The target is the molybdopterin synthase sulfur carrier subunit.

Target sequence: MSINVLFFARYSEAVGWDSLEVEGDFATVEDLRKTLAADPGFEVLNETSLMCARNQELCNLDEPLQAGDEVAFFPPVTGG

Starting nanobody, numbered sequentially along the chain: QVQLQESGGGLVQAGGSLRLSCAASGRTYAIRVMGWFRQAPGKEREFVAAIHTRYGATKYVDSVKGRFTISRDNSKNTVYLEMNSLKPEDTAVYYCGAAPPVSSGVSRDVPYDYWGQGTQVTVSS

All structures and binding changes described here come from computer prediction, and none was measured in the lab.

## Step 1: A57V/S104G

The binder's Ala57, in CDR2, rests against the target's Trp17, while Ser104 in CDR3 grazes the target's Ala14. With valine and glycine in their places, predicted affinity decreases sharply, and the starting design remains the template. The variant cannot be placed reliably on the target. A branched valine may crowd the tryptophan, or glycine may loosen CDR3.

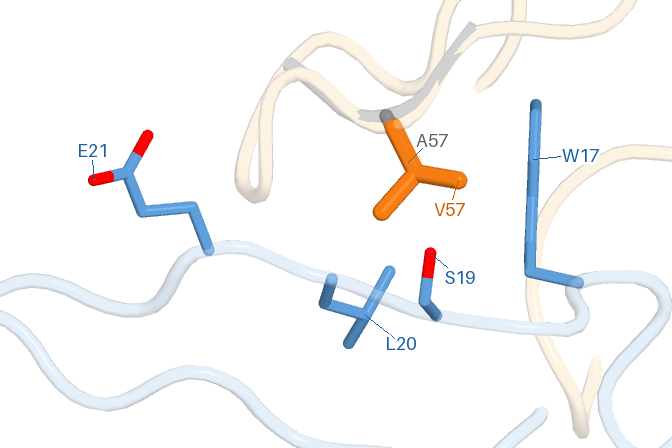
A57V laid onto the template's pose near the target's Trp17 and Leu20, with the old side chain gray, the new one orange and target residues blue. Each close-up shows one of several predicted models, with close polar atoms joined by dashes; only those that persist from model to model count as bonds in the text.

## Step 2: V33P/H52A

Val33 in CDR1 and His52 in CDR2 both lean on the target's Trp17, and His52 also reaches its Phe42. Replacing them is predicted to be very damaging, and no dependable complex emerges. Alanine gives up a ring that meets two aromatic residues, and proline restricts the backbone, so either could be responsible.

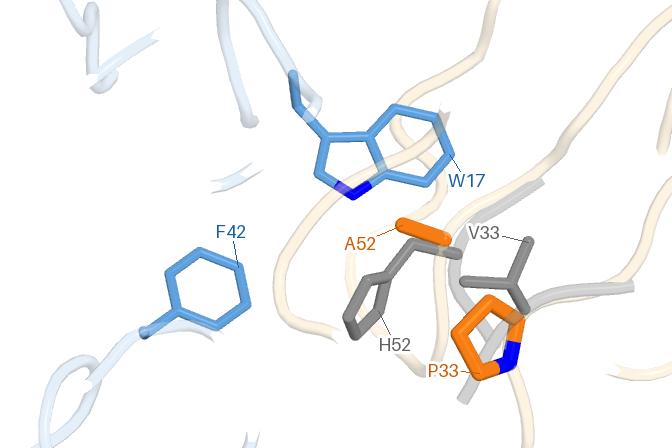
V33P/H52A overlaid on the template's pose, beside the target's Trp17 and Phe42.

## Step 3: A50S/I51F/G105M

In CDR2, Ala50 and Ile51 only brush the target's Trp17. Gly105 in CDR3 forms a backbone-to-backbone hydrogen bond with the target's Ala14. The triple variant comes out far behind in the prediction. Its position on the target is uncertain, and the old contacts do not reveal which substitution is at fault.

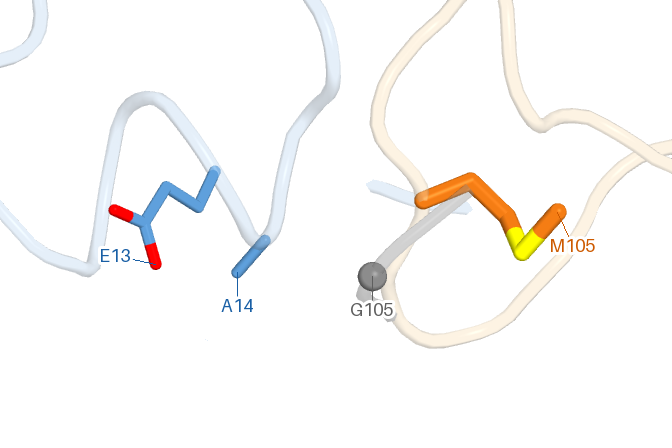
G105M laid onto the template's pose, with the target's Glu13 and Ala14.

## Step 4: H52L/A57T/P101Y

This step changes two binder residues that touch the target's Trp17: Ala57 and His52, which also meets Phe42. It also replaces Pro101, a CDR3 residue lying against the target's Pro40. Predicted affinity decreases, with no trustworthy binding mode. Leucine lacks histidine's flat, polar ring, and threonine branches as valine does, which might again crowd position 57. Losing the proline could matter too.

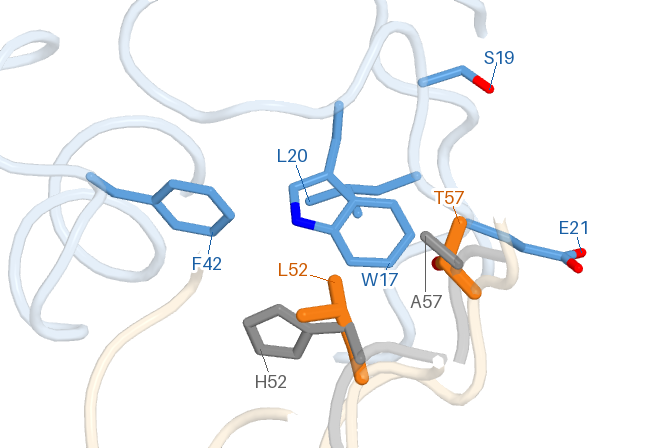
H52L/A57T with the target's Trp17, Leu20 and Phe42.

## Step 5: I51F/G105W/V106S

The binder's Ile51 makes glancing contact with the target's Trp17, as Val106 does with Gly16, while Gly105 hydrogen-bonds to the backbone of the target's Ala14. The three substitutions are predicted to be tolerated, leaving affinity about the same, and the template is unchanged.

Trp105 keeps the backbone bond and spreads over the target's Val15, Gly16 and Gly41. Phe51 still just brushes Trp17, and Ser106 skims the target's Glu13 and Ala14. Position 105 can evidently hold a large side chain, although the added contact brings no net predicted gain in this combination.

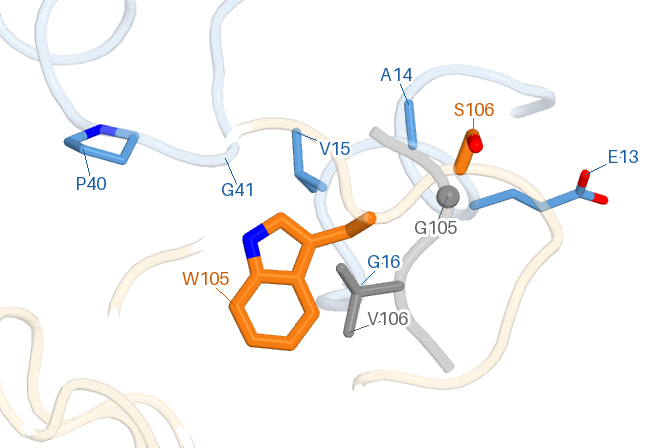
G105W/V106S with the target's Ala14, Val15, Gly16 and Gly41.

## Step 6: S104N/G105R/R108K

All three positions lie in CDR3. Ser104 lightly touches the target's Ala14, Gly105 bonds to that residue's backbone, and Arg108 has no consistent partner. The prediction puts this variant far behind the template and leaves its placement unresolved. Since tryptophan fitted at 105, bulk alone is an unlikely explanation. The new charge or a change in loop shape might be involved.

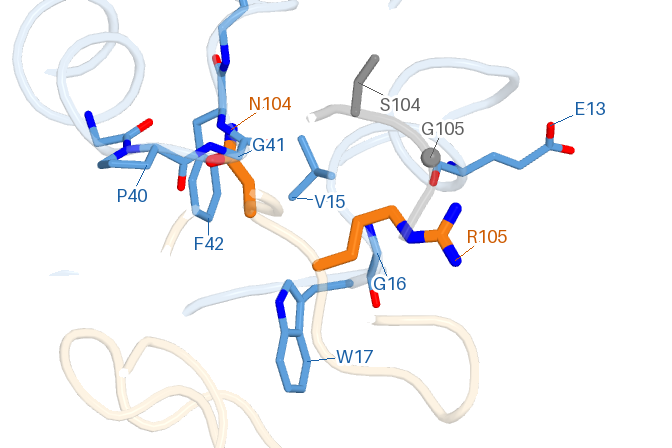
S104N/G105R overlaid on the template's pose, with target residues including Glu13, Val15, Trp17 and Phe42.

## Step 7: T58I/K59G

In CDR2, Thr58 grazes the target's Trp17. Its neighbor Lys59 lies along that tryptophan and hydrogen-bonds to the backbone of the target's Gly16. Predicted affinity falls steeply when both are replaced, and no clear pose is found. Glycine can supply neither of the lysine's side-chain contacts, a plausible cost, though T58I may contribute.

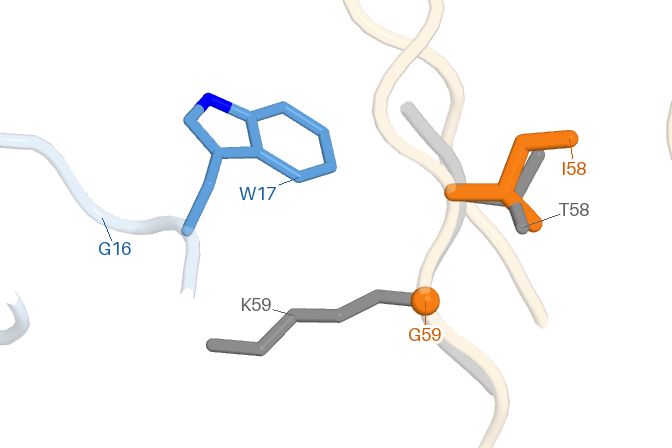
T58I/K59G laid onto the template's pose, next to the target's Gly16 and Trp17.

## Step 8: Y55F/V106M

Tyr55 in CDR2 nestles among the target's Leu20, Val22, Leu36, Asp39 and Phe42, and hydrogen-bonds to Asp39. The binder's Val106 only skims the target's Gly16. This pair is predicted to be highly damaging, with no reliable docking. Phenylalanine keeps the ring but lacks the hydroxyl, so losing the bond to Asp39 is one possible cause. The methionine's share is unknown.

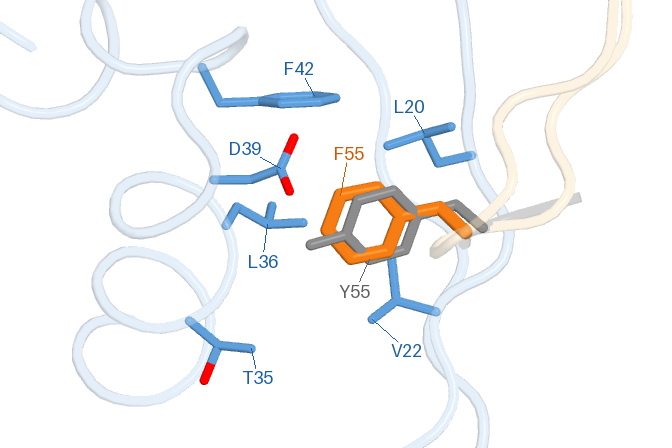
Y55F with the target's Leu20, Val22, Leu36, Asp39 and Phe42.

## Step 9: V33E/Y55F/A57K

The binder's Val33 and Ala57 both contact the target's Trp17, while Tyr55 sits in the largely hydrophobic pocket beside the target's Asp39. The variant lands far behind in the prediction, and its orientation is uncertain. Besides removing the hydroxyl, it puts two charged side chains where small nonpolar ones met the tryptophan. Burying those charges would probably be costly.

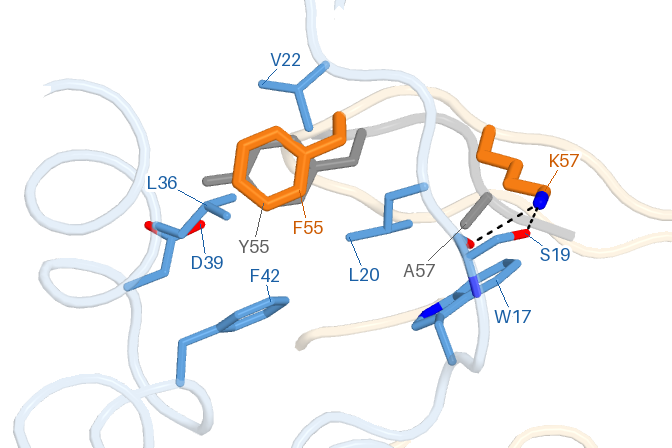
Y55F/A57K with the target's Trp17, Leu20, Asp39 and Phe42.

## Step 10: Y55I/V106I

Isoleucine replaces both the binder's Tyr55, in the pocket between the target's Leu20 and Phe42, and Val106, at the edge of the target's Gly16. A large decrease in predicted affinity follows, without a convincing complex. Isoleucine is hydrophobic, but it is shorter than tyrosine and cannot bond to the target's Asp39. That seems a likelier cause than the modest change at 106.

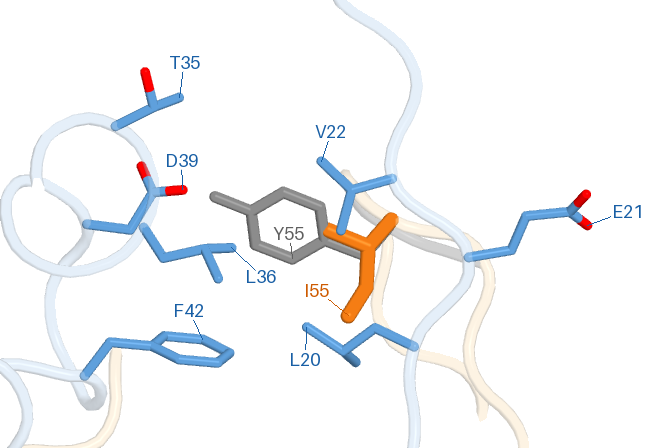
Y55I overlaid on the template's pose, among the target's Leu20, Val22, Leu36, Asp39 and Phe42.

## Step 11: I51V/Y55F/R108K

These are all conservative substitutions. The binder's Ile51 brushes the target's Trp17, Tyr55 fills the pocket and bonds to the target's Asp39, and Arg108 has no stable contact. Together they are predicted to be damaging, and the pose is again unreliable. Y55F has now appeared in three unfavorable combinations, which casts suspicion on the missing hydroxyl without isolating it.

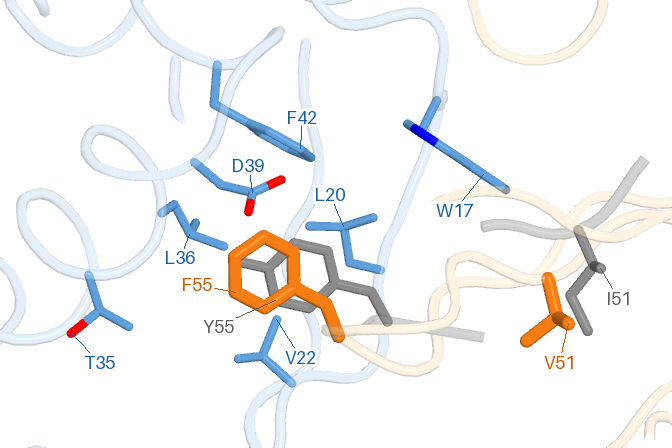
I51V/Y55F with the target's Trp17, Leu20, Asp39 and Phe42.

## Step 12: G56I/S103T

Neither Gly56 in CDR2 nor Ser103 in CDR3 has a lasting contact with the target. With isoleucine and threonine there, predicted affinity increases, and this variant becomes the template.

Ile56 lies against the target's Glu21, on a strand, and their backbones form a hydrogen bond. Thr103 still has no regular partner, which points to position 56 as the likelier source of the gain. Isoleucine favors extended backbone shapes and may hold CDR2 in a better position to pair with the strand than flexible glycine does.

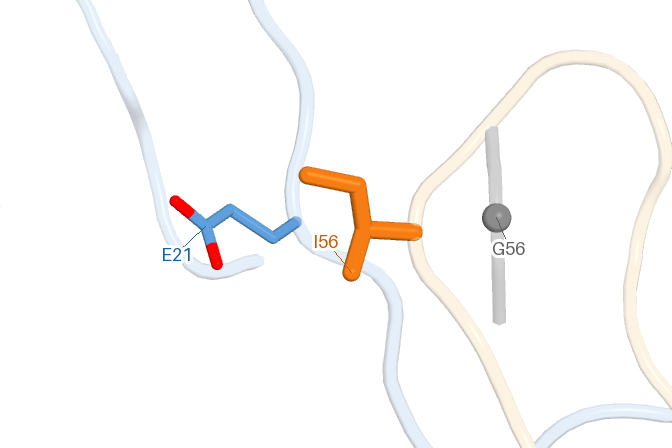
G56I beside the target's Glu21.

## Step 13: Y55R/I56Y

In the new template, Tyr55 occupies the pocket beside the target's Asp39, and Ile56 pairs with the target's Glu21. Changing both is predicted to be severely damaging, and the nanobody has no well-defined placement. Arginine might seem a good partner for Asp39, but its charge would sit among the target's Leu20, Val22, Leu36 and Phe42. Tyrosine at 56 may also disturb the backbone pairing.

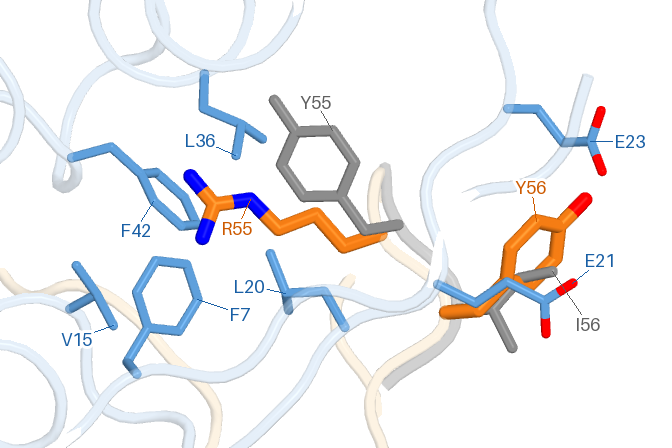
Y55R/I56Y laid onto the template's pose, with target residues including Leu20, Glu21, Leu36 and Phe42.

## Step 14: Y55I/I56R/K59L

Three CDR2 contacts change at once: Tyr55 in the target's pocket, Ile56 against its Glu21, and Lys59 against its Gly16 and Trp17. Predicted affinity drops a long way, and no credible pose remains. The tyrosine ring and two side-chain hydrogen bonds are removed together. Any attraction between Arg56 and Glu21 apparently cannot compensate.

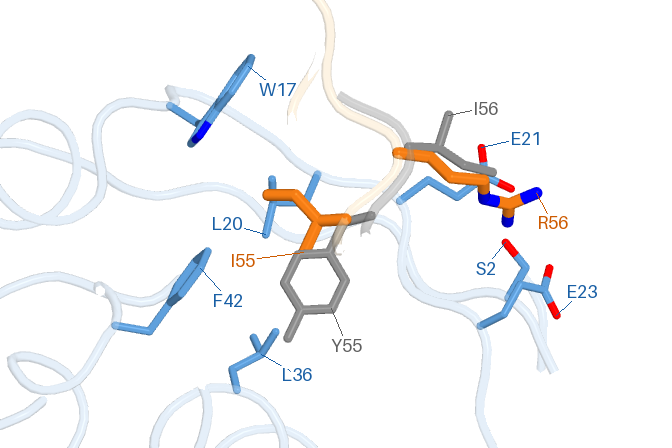
Y55I/I56R overlaid on the template's pose, with target residues including Trp17, Leu20, Glu21 and Phe42.

## Step 15: I56A/G105I/R108F

The binder's Ile56 contacts the target's Glu21 through both backbone and side chain. In this template Gly105 only skims the target's Glu13 and Ala14, and Arg108 has no regular contact. The variant comes out far behind in the prediction, with its binding mode unsettled. Alanine may give up the support that isoleucine provides, but the two CDR3 substitutions could equally be responsible.

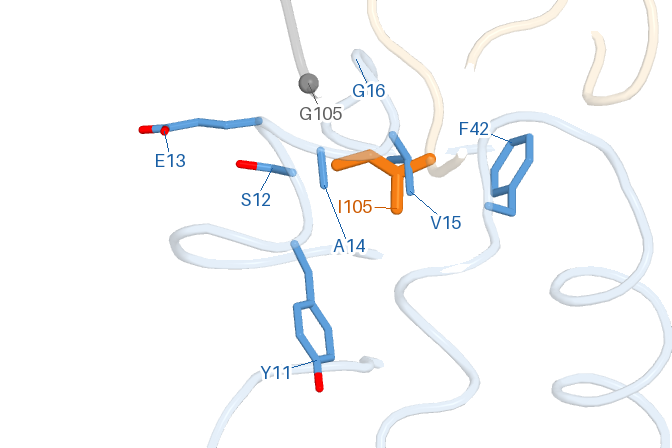
G105I laid onto the template's pose, with target residues including Glu13, Ala14, Val15 and Gly16.

## Step 16: Y55F/I56V

Each substitution removes one small group: the hydroxyl from Tyr55, which bonds to the target's Asp39, and a carbon from Ile56, which lies against the target's Glu21. Predicted affinity decreases, so the template stays.

This time the pose holds. Phe55 touches the same five pocket residues, and Val56 keeps both kinds of contact with Glu21. The hydrogen bond to Asp39 is the one interaction that disappears. That supports a role for the hydroxyl, although the smaller valine may also cost something.

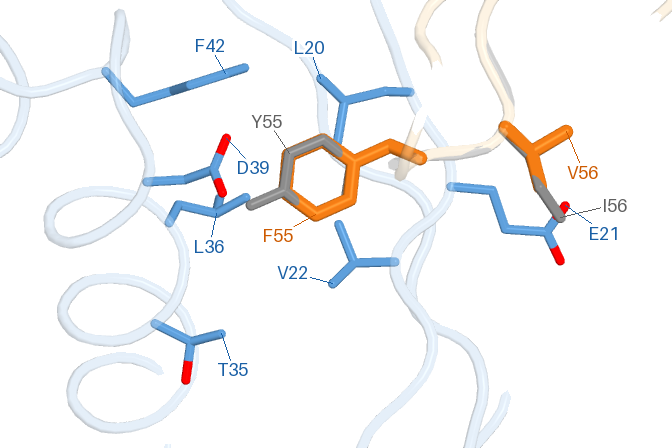
Y55F/I56V with the target's Leu20, Glu21, Val22, Asp39 and Phe42.

## Step 17: P101R/V102A/V106M

In CDR3, Pro101 rests on the target's Pro40, while Val102 and Val106 graze the target's Gly41 and Glu13, respectively. The combination is predicted to be advantageous and is carried forward as the template.

Arg101 covers both Pro40 and Gly41, and Ala102 settles against the target's Gly16 and Trp17. Met106 has no persistent contact. Elsewhere, the binder's His52 recovers the contact with the target's Phe42 that it had in the starting design. Removing a rigid proline and shrinking its neighbor may let CDR3 lie closer, and arginine suits the acidic surroundings of the target's Asp39 and Glu43. No single substitution can be given the credit.

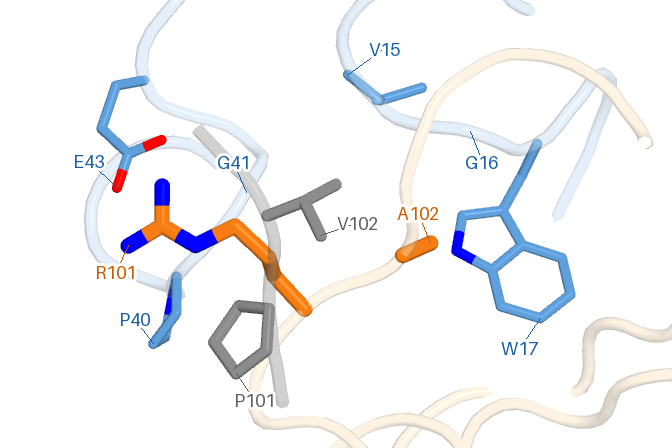
P101R/V102A with the target's Gly16, Trp17, Pro40, Gly41 and Glu43.

## Step 18: A50Y/D109P

Ala50 in CDR2 just reaches the target's Trp17, and Asp109 in CDR3 makes no sustained contact. This variant comes out ahead in the prediction and becomes the template.

Tyr50 lies over the target's Gly16 and Trp17 and hydrogen-bonds to the Gly16 backbone. It seems to take over from the binder's Lys59, which loses those contacts. The binder's Thr58 gains a backbone hydrogen bond with Trp17, and Ala102 bonds to the backbone of the target's Pro40 and touches Gly41. The binder's Arg54 no longer leans on the target's Asp39. Tyrosine's ring and hydroxyl plausibly explain the gain, though Pro109, still without a steady contact, may help by stiffening CDR3.

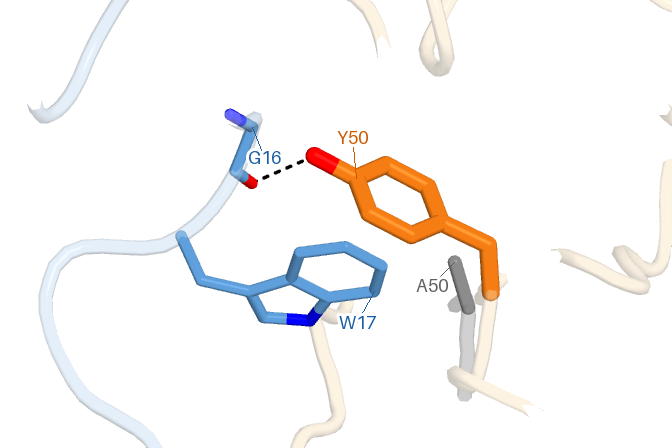
A50Y with the target's Gly16 and Trp17.

## What the predictions favor

The best design is the one from step 18, which carries A50Y/G56I/P101R/V102A/S103T/V106M/D109P. Its predicted affinity is far above that of the starting nanobody, and its interface is modelled with confidence.

Final sequence: QVQLQESGGGLVQAGGSLRLSCAASGRTYAIRVMGWFRQAPGKEREFVAYIHTRYIATKYVDSVKGRFTISRDNSKNTVYLEMNSLKPEDTAVYYCGAAPRATSGMSRPVPYDYWGQGTQVTVSS

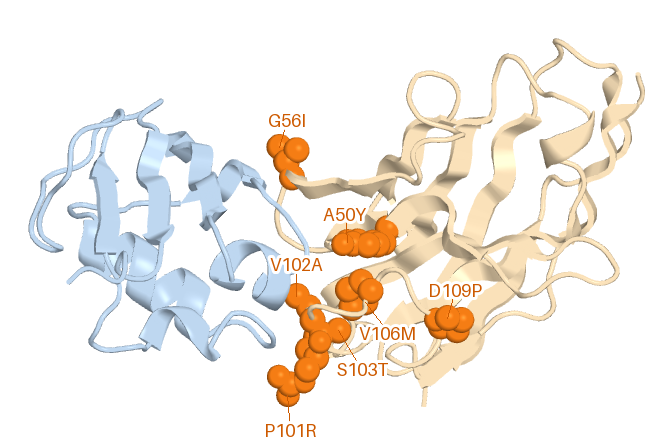
The final complex, with the target pale blue, the binder pale orange and the side chains that differ from the start as orange spheres.

The predictions favor a binder that surrounds the target's Trp17 with uncharged side chains: small ones at 33 and 57, histidine at 52 and tyrosine at 50. They also favor tyrosine at 55, in the pocket formed by the target's Leu20, Val22, Leu36 and Phe42. Every variant replacing that tyrosine falls behind, though always alongside other substitutions. In the final model it keeps its packing but no longer bonds to the target's Asp39, which instead pairs with the binder's His52 and Arg32.

Backbone hydrogen bonds extend the interface, linking the binder's Ile56 to the target's Glu21, Thr58 to Trp17, Ala102 to Pro40 and Ser104 to Ala14. The favored design has a branched hydrophobic residue at 56, a small one at 102, and arginine at 101, which forms a salt bridge with the target's Glu43.

The predictions argue against putting charge in the pocket or at 33 and 57, enlarging Ala57, replacing His52, or removing Lys59 with nothing to cover the target's Gly16. Extra bulk at 105 can fit, but shows no predicted benefit.